Client: This site on mRNA interferase mixes greasy side chains with charged and polar ones, spread over strands, loops and part of a helix. How does a nanobody cover the greasy parts without stranding polar groups away from water?

The target sequence is: MKRGEVYLADLSPVQGSEQGGKRPVVIIQNNVGNRHSPTVIVAAITGKINKAKIPTHVEISKEAYKLDMDSVILLEQIRTVDKTRLQEKLTYLDEDKMREVNEALKVSLELEPKKKRKKNKTNRK

The starting nanobody is: QVQLQESGGGLVQAGGSLRLTCALSERIDSFDLLGWFRQPPGKEREFVASLMVRSGYTHYTDSVKGRFTISRDNAENTLYLQMNSLKTEDTAVYYCAAFTFGLRASEDYKEYWGQGTQVTVSS

Predicted starting complex, target first:
């Protein structure tokens, strides 16, 4: 199990706001922890149809990542789970997508953003 | 049929305050996340603030941190945006939004949007 790998996970409800059922998750824990811990930290993945840009969400294309539908990684929906909850590996995220995940995690956890070169982007609809 | 309606917009001088209100037709606890977005003149709609319904965790875009506060009243099914120390760059149409993430069985990802309320900050 490595950071950036996407697994099908069995997230049976325990209590409160915990989610249940089988759904994709991405491993966001560092690889030292992934090797040595019985648990991993994951972010939930769900299907997405609309264009809202939430800074804790990262979009993943079904074509680029061989998924059943276009999806979104929810970096505000993170959880520690036992490794036995992770079933089959579905795909993995490349370095460019993991950079987007890292930025969304910084936003979600109120970490300072990494220094960037001069900002000069034009946003389109 | 989920409906959201914003109110409380208007004209305010820079440095002033406004409180936006969003009335929801469904109970707040039926959603996963509530948020405020804005569309400045000639620009795309951008994120302002969000509130995770179950945890109460809030997040703000950098330009409004310390000036804006998102909150809710579950009994009144109402979301608020308190905007203090307003700047001319805060001028926009403000939208409230509610989200279900489809994280439970038989639940789908959905977004619900209000019609928007105009906020104009004059210098």
């Amino acid at each position: 199990m490595k950071r950036g790998e996407v697994y099908l996970a069995d997230l049976s409800p325990v209590q409160g706001s915990e989610q249940g059922g089988k759904r994709p998750v991405v491993i966001i824990q560092n690889n030292v922890g992934n090797r040595h811990s019985p648990t991993v930290i994951v972010a939930a993945i769900t299907g997405k149809i609309n264009k809202a840009k939430i800074p804790t969400h990262v979009e993943i294309s079904k074509e680029a990542y061989k998924l059943d539908m276009d999806s979104v990684i929810l970096l505000e929906q993170i959880r520690t789970v036992d490794k036995t909850r992770l079933q089959e590996k579905l795909t993995y995220l490349d370095e460019d997508k993991m950079r987007e995940v890292n930025e969304a995690l910084k936003v979600s956890l109120e970490l300072e953003p990494k220094k960037k070169r001069k900002k000069n982007k034009t946003n389109r609809k | 049929q989920v409906q959201l309606q914003e109110s409380g917009g208007g004209l305010v001088q820079a440095g002033g305050s406004l409180r936006l209100t969003c009335a929801l037709s469904e109970r707040i606890d039926s959603f996963d996340l509530l948020g405020w977005f804005r569309q400045p003149p000639g620009k795309e709609r951008e994120f302002v603030a969000s509130l995770m319904v179950r945890s109460g965790y809030t997040h703000y875009t950098d330009s409004v941190k310390g000036r804006f506060t998102i909150s809710r009243d579950n009994a009144e099914n109402t979301l608020y945006l308190q905007m203090n120390s307003l700047k001319t760059e805060d001028t926009a149409v403000y939208y409230c939004a509610a989200f279900t993430f489809g994280l439970r069985a038989s639940e789908d990802y959905k977004e619900y949007w209000g019609q928007g309320t105009q906020v104009t900050v004059s210098s």

Consultant: We can take that edit by edit, comparing each step with the baseline, the best design so far. The structures and binding effects, however plausible, are only predictions. Numbering runs sequentially along each chain and follows no antibody scheme.

Client: What happens with Phe101 to Tyr and Leu103 to Ile, both in the binder's CDR3?

Consultant: The variant ranks lower, so the starting design remains the baseline. There, Phe101 lies against the target's His57, Leu74, Glu76 and Gln77, and Leu103 against its Gln19, Ala44, Leu74 and Gln77. The edits add a hydroxyl and move a branch point over this shared patch, but the variant has no reliable modelled placement, and neither edit can be singled out.

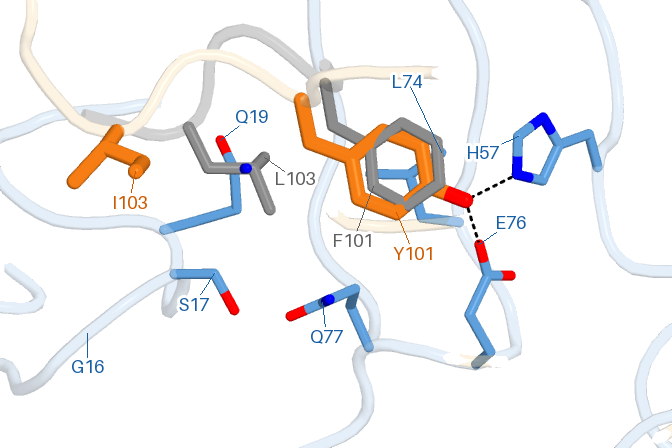
Phe101 to Tyr and Leu103 to Ile near target Gln19, His57, Leu74 and Gln77, with old side chains gray, new ones orange and target residues blue. The close-ups each come from a single predicted structure, whose polar contacts are dashed; the text goes by what most predictions agree on, which may be fewer bonds.

Client: And Phe101 to Ala with Glu111 to Gly, also in CDR3?

Consultant: That pair is predicted to bind far more weakly. Alanine removes the ring covering target His57 and Leu74. Glycine removes a side chain that touches target Asn50 and hydrogen-bonds to the backbone of target Ala52. The new arrangement is uncertain, but stripping both regions plausibly leaves the loop with little to hold.

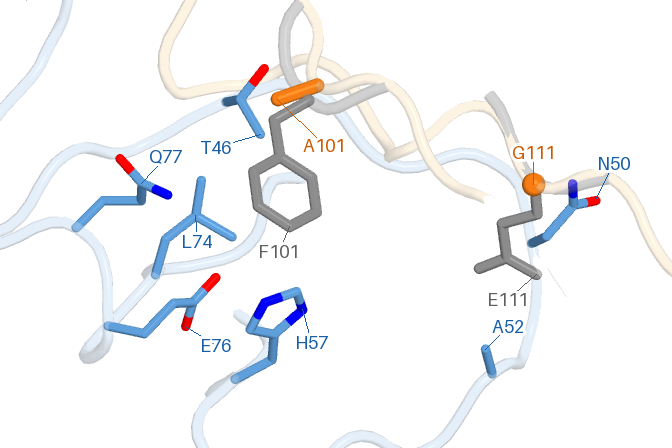
Phe101 to Ala and Glu111 to Gly, overlaid on the baseline pose near target Asn50, Ala52, His57 and Leu74.

Client: What about Gly102 to Ile and Tyr109 to His in the same loop?

Consultant: This is a poorer predicted binder. In the baseline, the backbone of Gly102 hydrogen-bonds to target Arg23, and Tyr109 rests on target Thr46. Isoleucine may restrict the loop's shape, while histidine offers a smaller, more polar ring. Without a dependable structure, either explanation is conjecture.

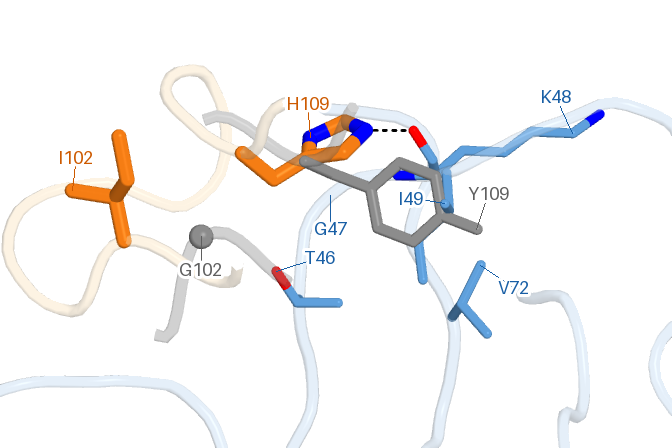
Tyr109 to His and Gly102 to Ile, with target Thr46, Gly47, Lys48 and Ile49.

Client: How does Tyr57 to Val in CDR2 fare alongside Tyr109 to Glu?

Consultant: It is predicted to destabilize the complex greatly, so the baseline stands. The binder gives up the rings that meet target Ser108, on the helix, and target Thr46, on a strand. Lost coverage and the cost of drawing a carboxylate out of water could both matter, although the new contacts cannot be assigned.

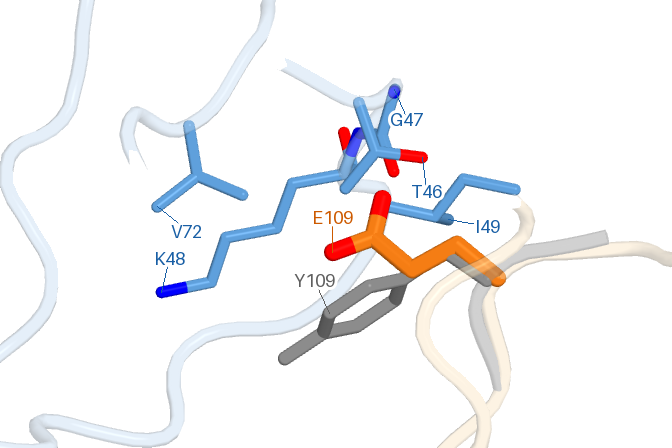
Tyr109 to Glu, overlaid on the baseline pose near target Thr46, Lys48 and Ile49.

Client: Suppose Met52 to Thr in CDR2 comes with Leu103 to Ile.

Consultant: That design is predicted to bind more tightly and becomes the baseline. Thr52 keeps methionine's contact with target Glu76, and a short polar side chain may suit that acidic neighbour. Ile103 touches target Gln77 but loses leucine's other contacts, including the backbone hydrogen bond to target Arg23.

The whole binder shifts too. Its Asp32 gains a backbone hydrogen bond to target Gln77, its Phe101 leaves target Glu76, and its Arg54 comes close to the likewise positive target Arg79. The gain may come from this reseating, and the credit belongs to the pair.

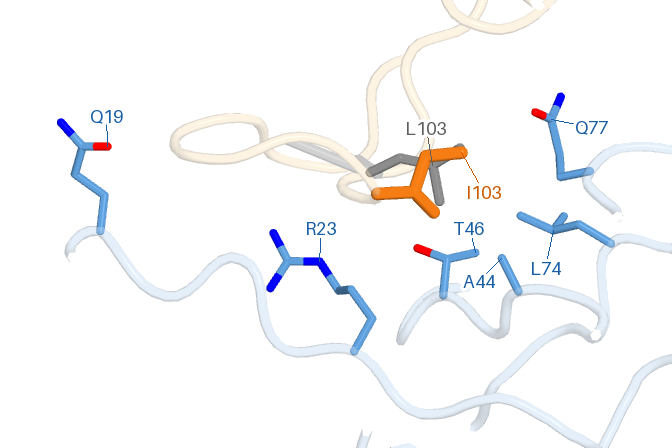
Leu103 to Ile among target Gln19, Arg23, Ala44, Leu74 and Gln77.

Client: What follows from Arg54 to Ser in CDR2 and Tyr109 to Lys?

Consultant: The result ranks higher, and both edits carry forward. Ser54 only grazes target Gln77, but the change removes the positive charge beside target Arg79, probably relieving repulsion. Lys109 lies along target Gly47 and Ile49 instead of Thr46, where its long hydrocarbon stem may suit the isoleucine.

Elsewhere, binder Tyr57 gains contact with target Leu109 and binder Glu111 with target Ile49, while binder His59 loses its packing and hydrogen bond with target Ser108. The contributions of the two edits cannot be separated.

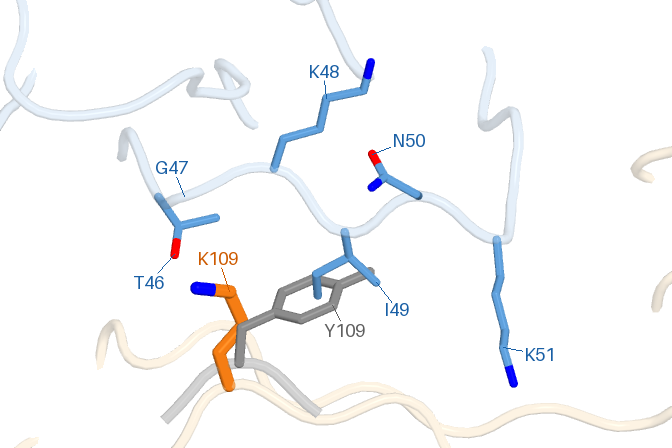
Tyr109 to Lys beside target Thr46, Gly47, Lys48 and Ile49.

Client: And Phe101 to Arg with Ile103 to Val?

Consultant: Predicted binding is far weaker, and neither is kept. Baseline Phe101 sits among target Thr46, Ile49, His57, Leu74 and Gln77, while Ile103 meets target Gln19 and Gln77 and shares a backbone hydrogen bond with target Gly20. The variant cannot be placed with confidence. Arginine would presumably bring charge into a partly greasy patch, just as valine shortens the neighbouring support.

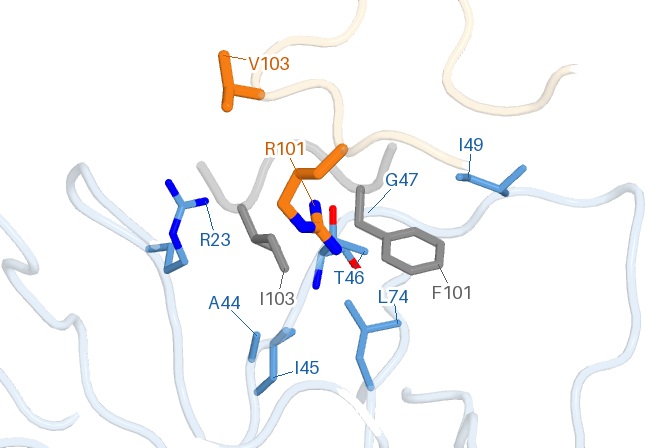
Phe101 to Arg and Ile103 to Val, overlaid on the baseline pose near target Arg23, Thr46, Ile49 and Leu74.

Client: What does Thr58 to Lys do in CDR2?

Consultant: It ranks about the same and is not adopted. Threonine only brushes target Glu110, and lysine finds no lasting partner. An opposite charge nearby does not guarantee a salt bridge, especially for a flexible side chain that can stay in water.

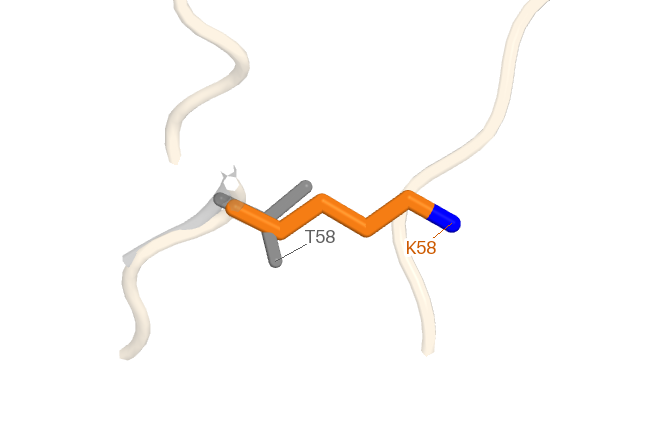
Thr58 to Lys, with no target residue close enough to be drawn.

Client: And next door, His59 to Val?

Consultant: This edit is predicted to stabilize the complex, and it joins the baseline. Histidine touches Val107 on the target's helix, whereas valine meets Thr56 in a target loop. Here the gain belongs to a single edit. A compact nonpolar side chain probably fits this spot more easily than a polar ring.

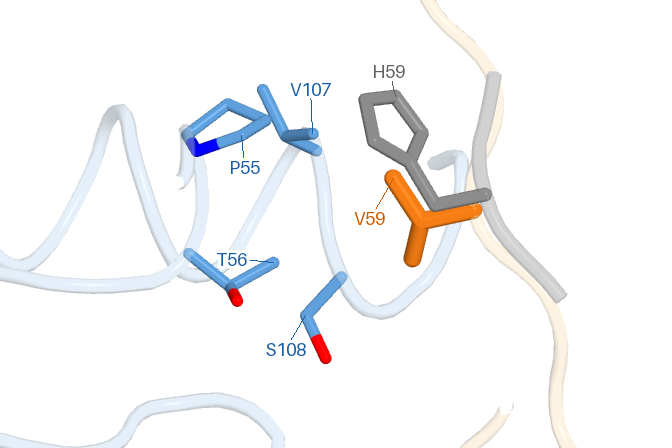
His59 to Val near target Pro55, Thr56, Val107 and Ser108.

Client: What about Phe101 to Tyr by itself?

Consultant: It makes a far poorer predicted binder, so phenylalanine stays. Tyrosine keeps the old contacts, reaches target Ile49 and adds hydrogen bonds to target His57 and Glu76, while binder Ile103 loses touch with target Gln77. Those contacts do not readily explain so large a drop. Perhaps, in this pose, the new bonds fail to repay the cost of burying the hydroxyl.

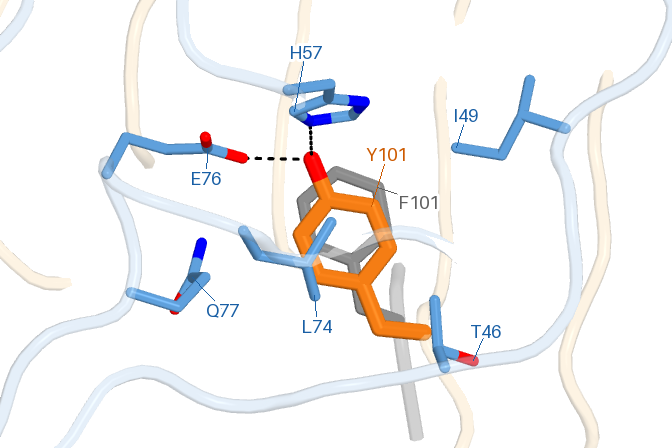
Phe101 to Tyr among target Thr46, Ile49, His57, Leu74, Glu76 and Gln77.

Client: How do Phe99 to Tyr and Gly102 to Asp work out in CDR3?

Consultant: Together they rank lower and are dropped. Tyr99 keeps target Ile54 but trades Ala52 for Ile49. Asp102 hardly reaches target Arg23, despite their opposite charges, and glycine's backbone hydrogen bond is gone. Between the edits, binder Phe101 loses its hydrogen bond to target Thr46 and its packing against Thr46 and His57, which suggests that the loop is unseated.

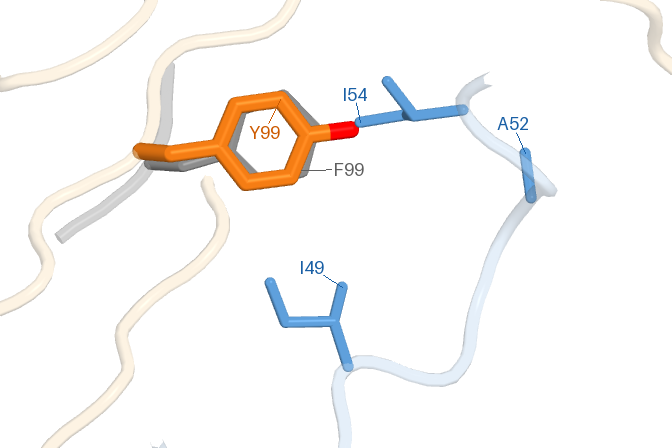
Phe99 to Tyr beside target Ile49, Ala52 and Ile54.

Client: What if Phe101 to Tyr comes with Ser106 to Gly, further along CDR3?

Consultant: Predicted binding is essentially unchanged, and the baseline stays. Tyr101 keeps the backbone bond to target Thr46 and rests against Thr46, His57 and Leu74, without the Gln77 contact or any hydrogen bond to His57 or Glu76. Gly106, like serine, only skims target Gln19, and binder Glu111 gains a hydrogen bond to the backbone of target Ala52.

Since tyrosine alone fares so much worse, glycine appears to compensate, perhaps by letting the loop flex around the hydroxyl.

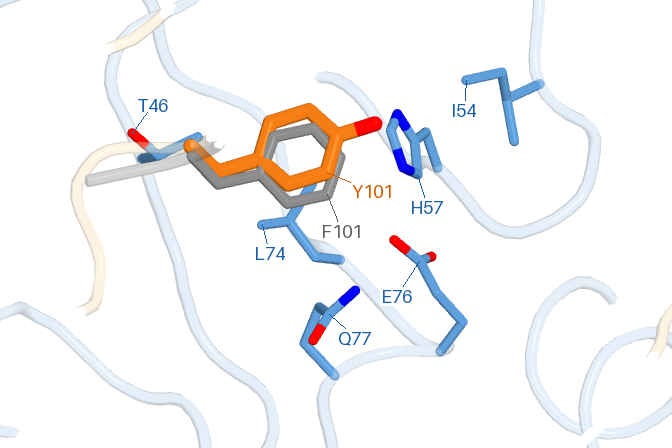
Phe101 to Tyr with target Thr46, Ile54, His57 and Leu74.

Client: Back in CDR2, what does Thr52 to Tyr give?

Consultant: The design ranks far lower, so threonine remains. Threonine sits against target Glu76, while the tyrosine variant has no trustworthy placement. Both small threonine and flexible methionine can make that contact, so a large rigid ring may simply lack room.

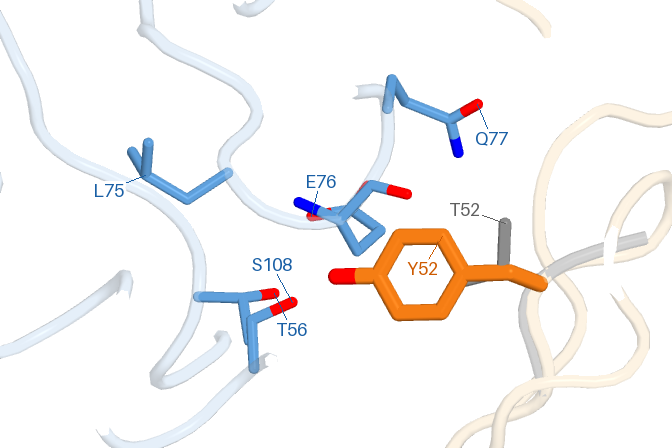
Thr52 to Tyr, overlaid on the baseline pose near target Thr56, Glu76 and Gln77.

Client: And Asp32 to Asn with Leu33 to Phe, in CDR1?

Consultant: That step is predicted to destabilize the complex severely and is not kept. Asp32 bonds through its backbone to target Gln77, and Leu33 leans on target Glu76. Asparagine could in principle keep a backbone bond, which casts suspicion on phenylalanine's bulk. However, the pose is uncertain and the lost charge may also matter.

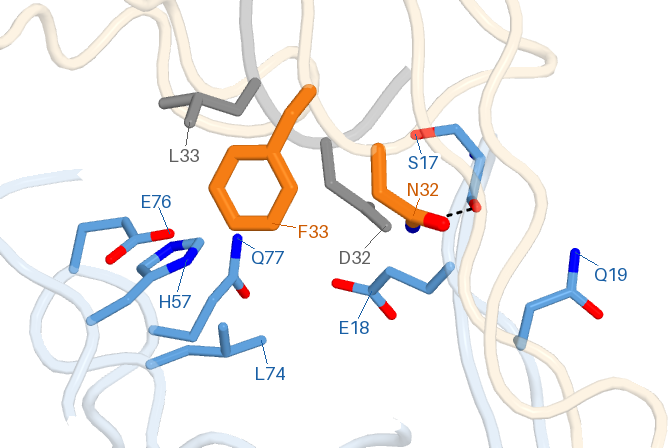
Leu33 to Phe and Asp32 to Asn near target Gln19, His57, Glu76 and Gln77.

Client: What about Ser106 to Arg?

Consultant: It ranks about level with the baseline and is left out. Either side chain makes only glancing contact with target Gln19, so the added length and charge seem to find nothing to engage.

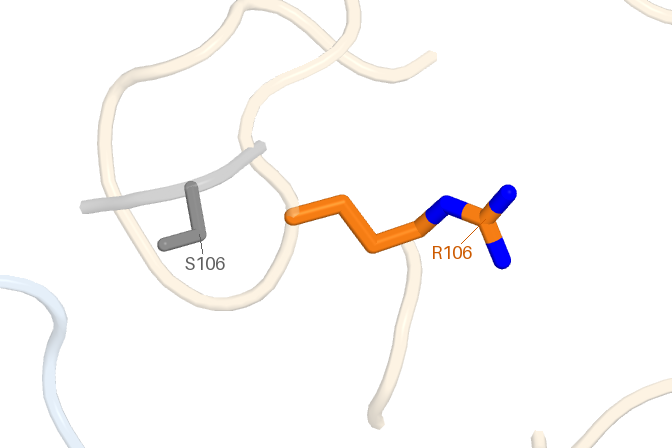
Ser106 to Arg, with the old binder overlaid on the new pose and no target residue close enough to be drawn.

Client: Which design comes out best overall?

Consultant: The one carrying Met52 to Thr, Arg54 to Ser, His59 to Val, Leu103 to Ile and Tyr109 to Lys. It is predicted to bind far more tightly than the start, and its interface is modelled with confidence.

Its sequence is: QVQLQESGGGLVQAGGSLRLTCALSERIDSFDLLGWFRQPPGKEREFVASLTVSSGYTVYTDSVKGRFTISRDNAENTLYLQMNSLKTEDTAVYYCAAFTFGIRASEDKKEYWGQGTQVTVSS

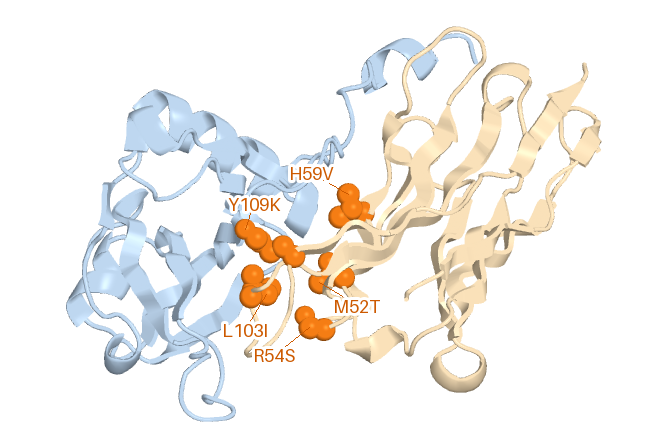
The whole final complex, with the target pale blue, the binder pale orange and side chains that differ from the start as orange spheres.

Client: So what does this target want from a binder?

Consultant: The predictions favor a CDR3 that pairs nonpolar side chains with backbone hydrogen bonds. Binder Phe101 covers target His57 and Leu74 while bonding to Thr46, Gly102 bonds to target Arg23, and Ile103 meets target Ala44 and Gln77. The binder's aromatic Phe37, Phe47 and Trp113, from the framework, join Phe99 around the target loop bearing Ala52, Ile54 and Pro55, although those framework positions are never varied. The long side chains of binder Lys109 and Glu111 lie along target Ile49.

In CDR2, they favor compact residues: threonine at 52, valine at 59 and uncharged serine at 54, where arginine approaches target Arg79. Only the valine's benefit is isolated. In CDR1, they favor keeping Asp32 and Leu33 against target Gln77 and Glu76. Binder positions 58 and 106 offer little direct contact.

They disfavor a bulky ring at binder position 52, and tyrosine at 101 unless glycine at 106 accompanies it. Paired edits also caution against alanine or arginine at 101, replacing Gly102, and histidine or glutamate at 109. At this site, predicted binding seems to depend more on a comfortable fit than on extra polar contacts.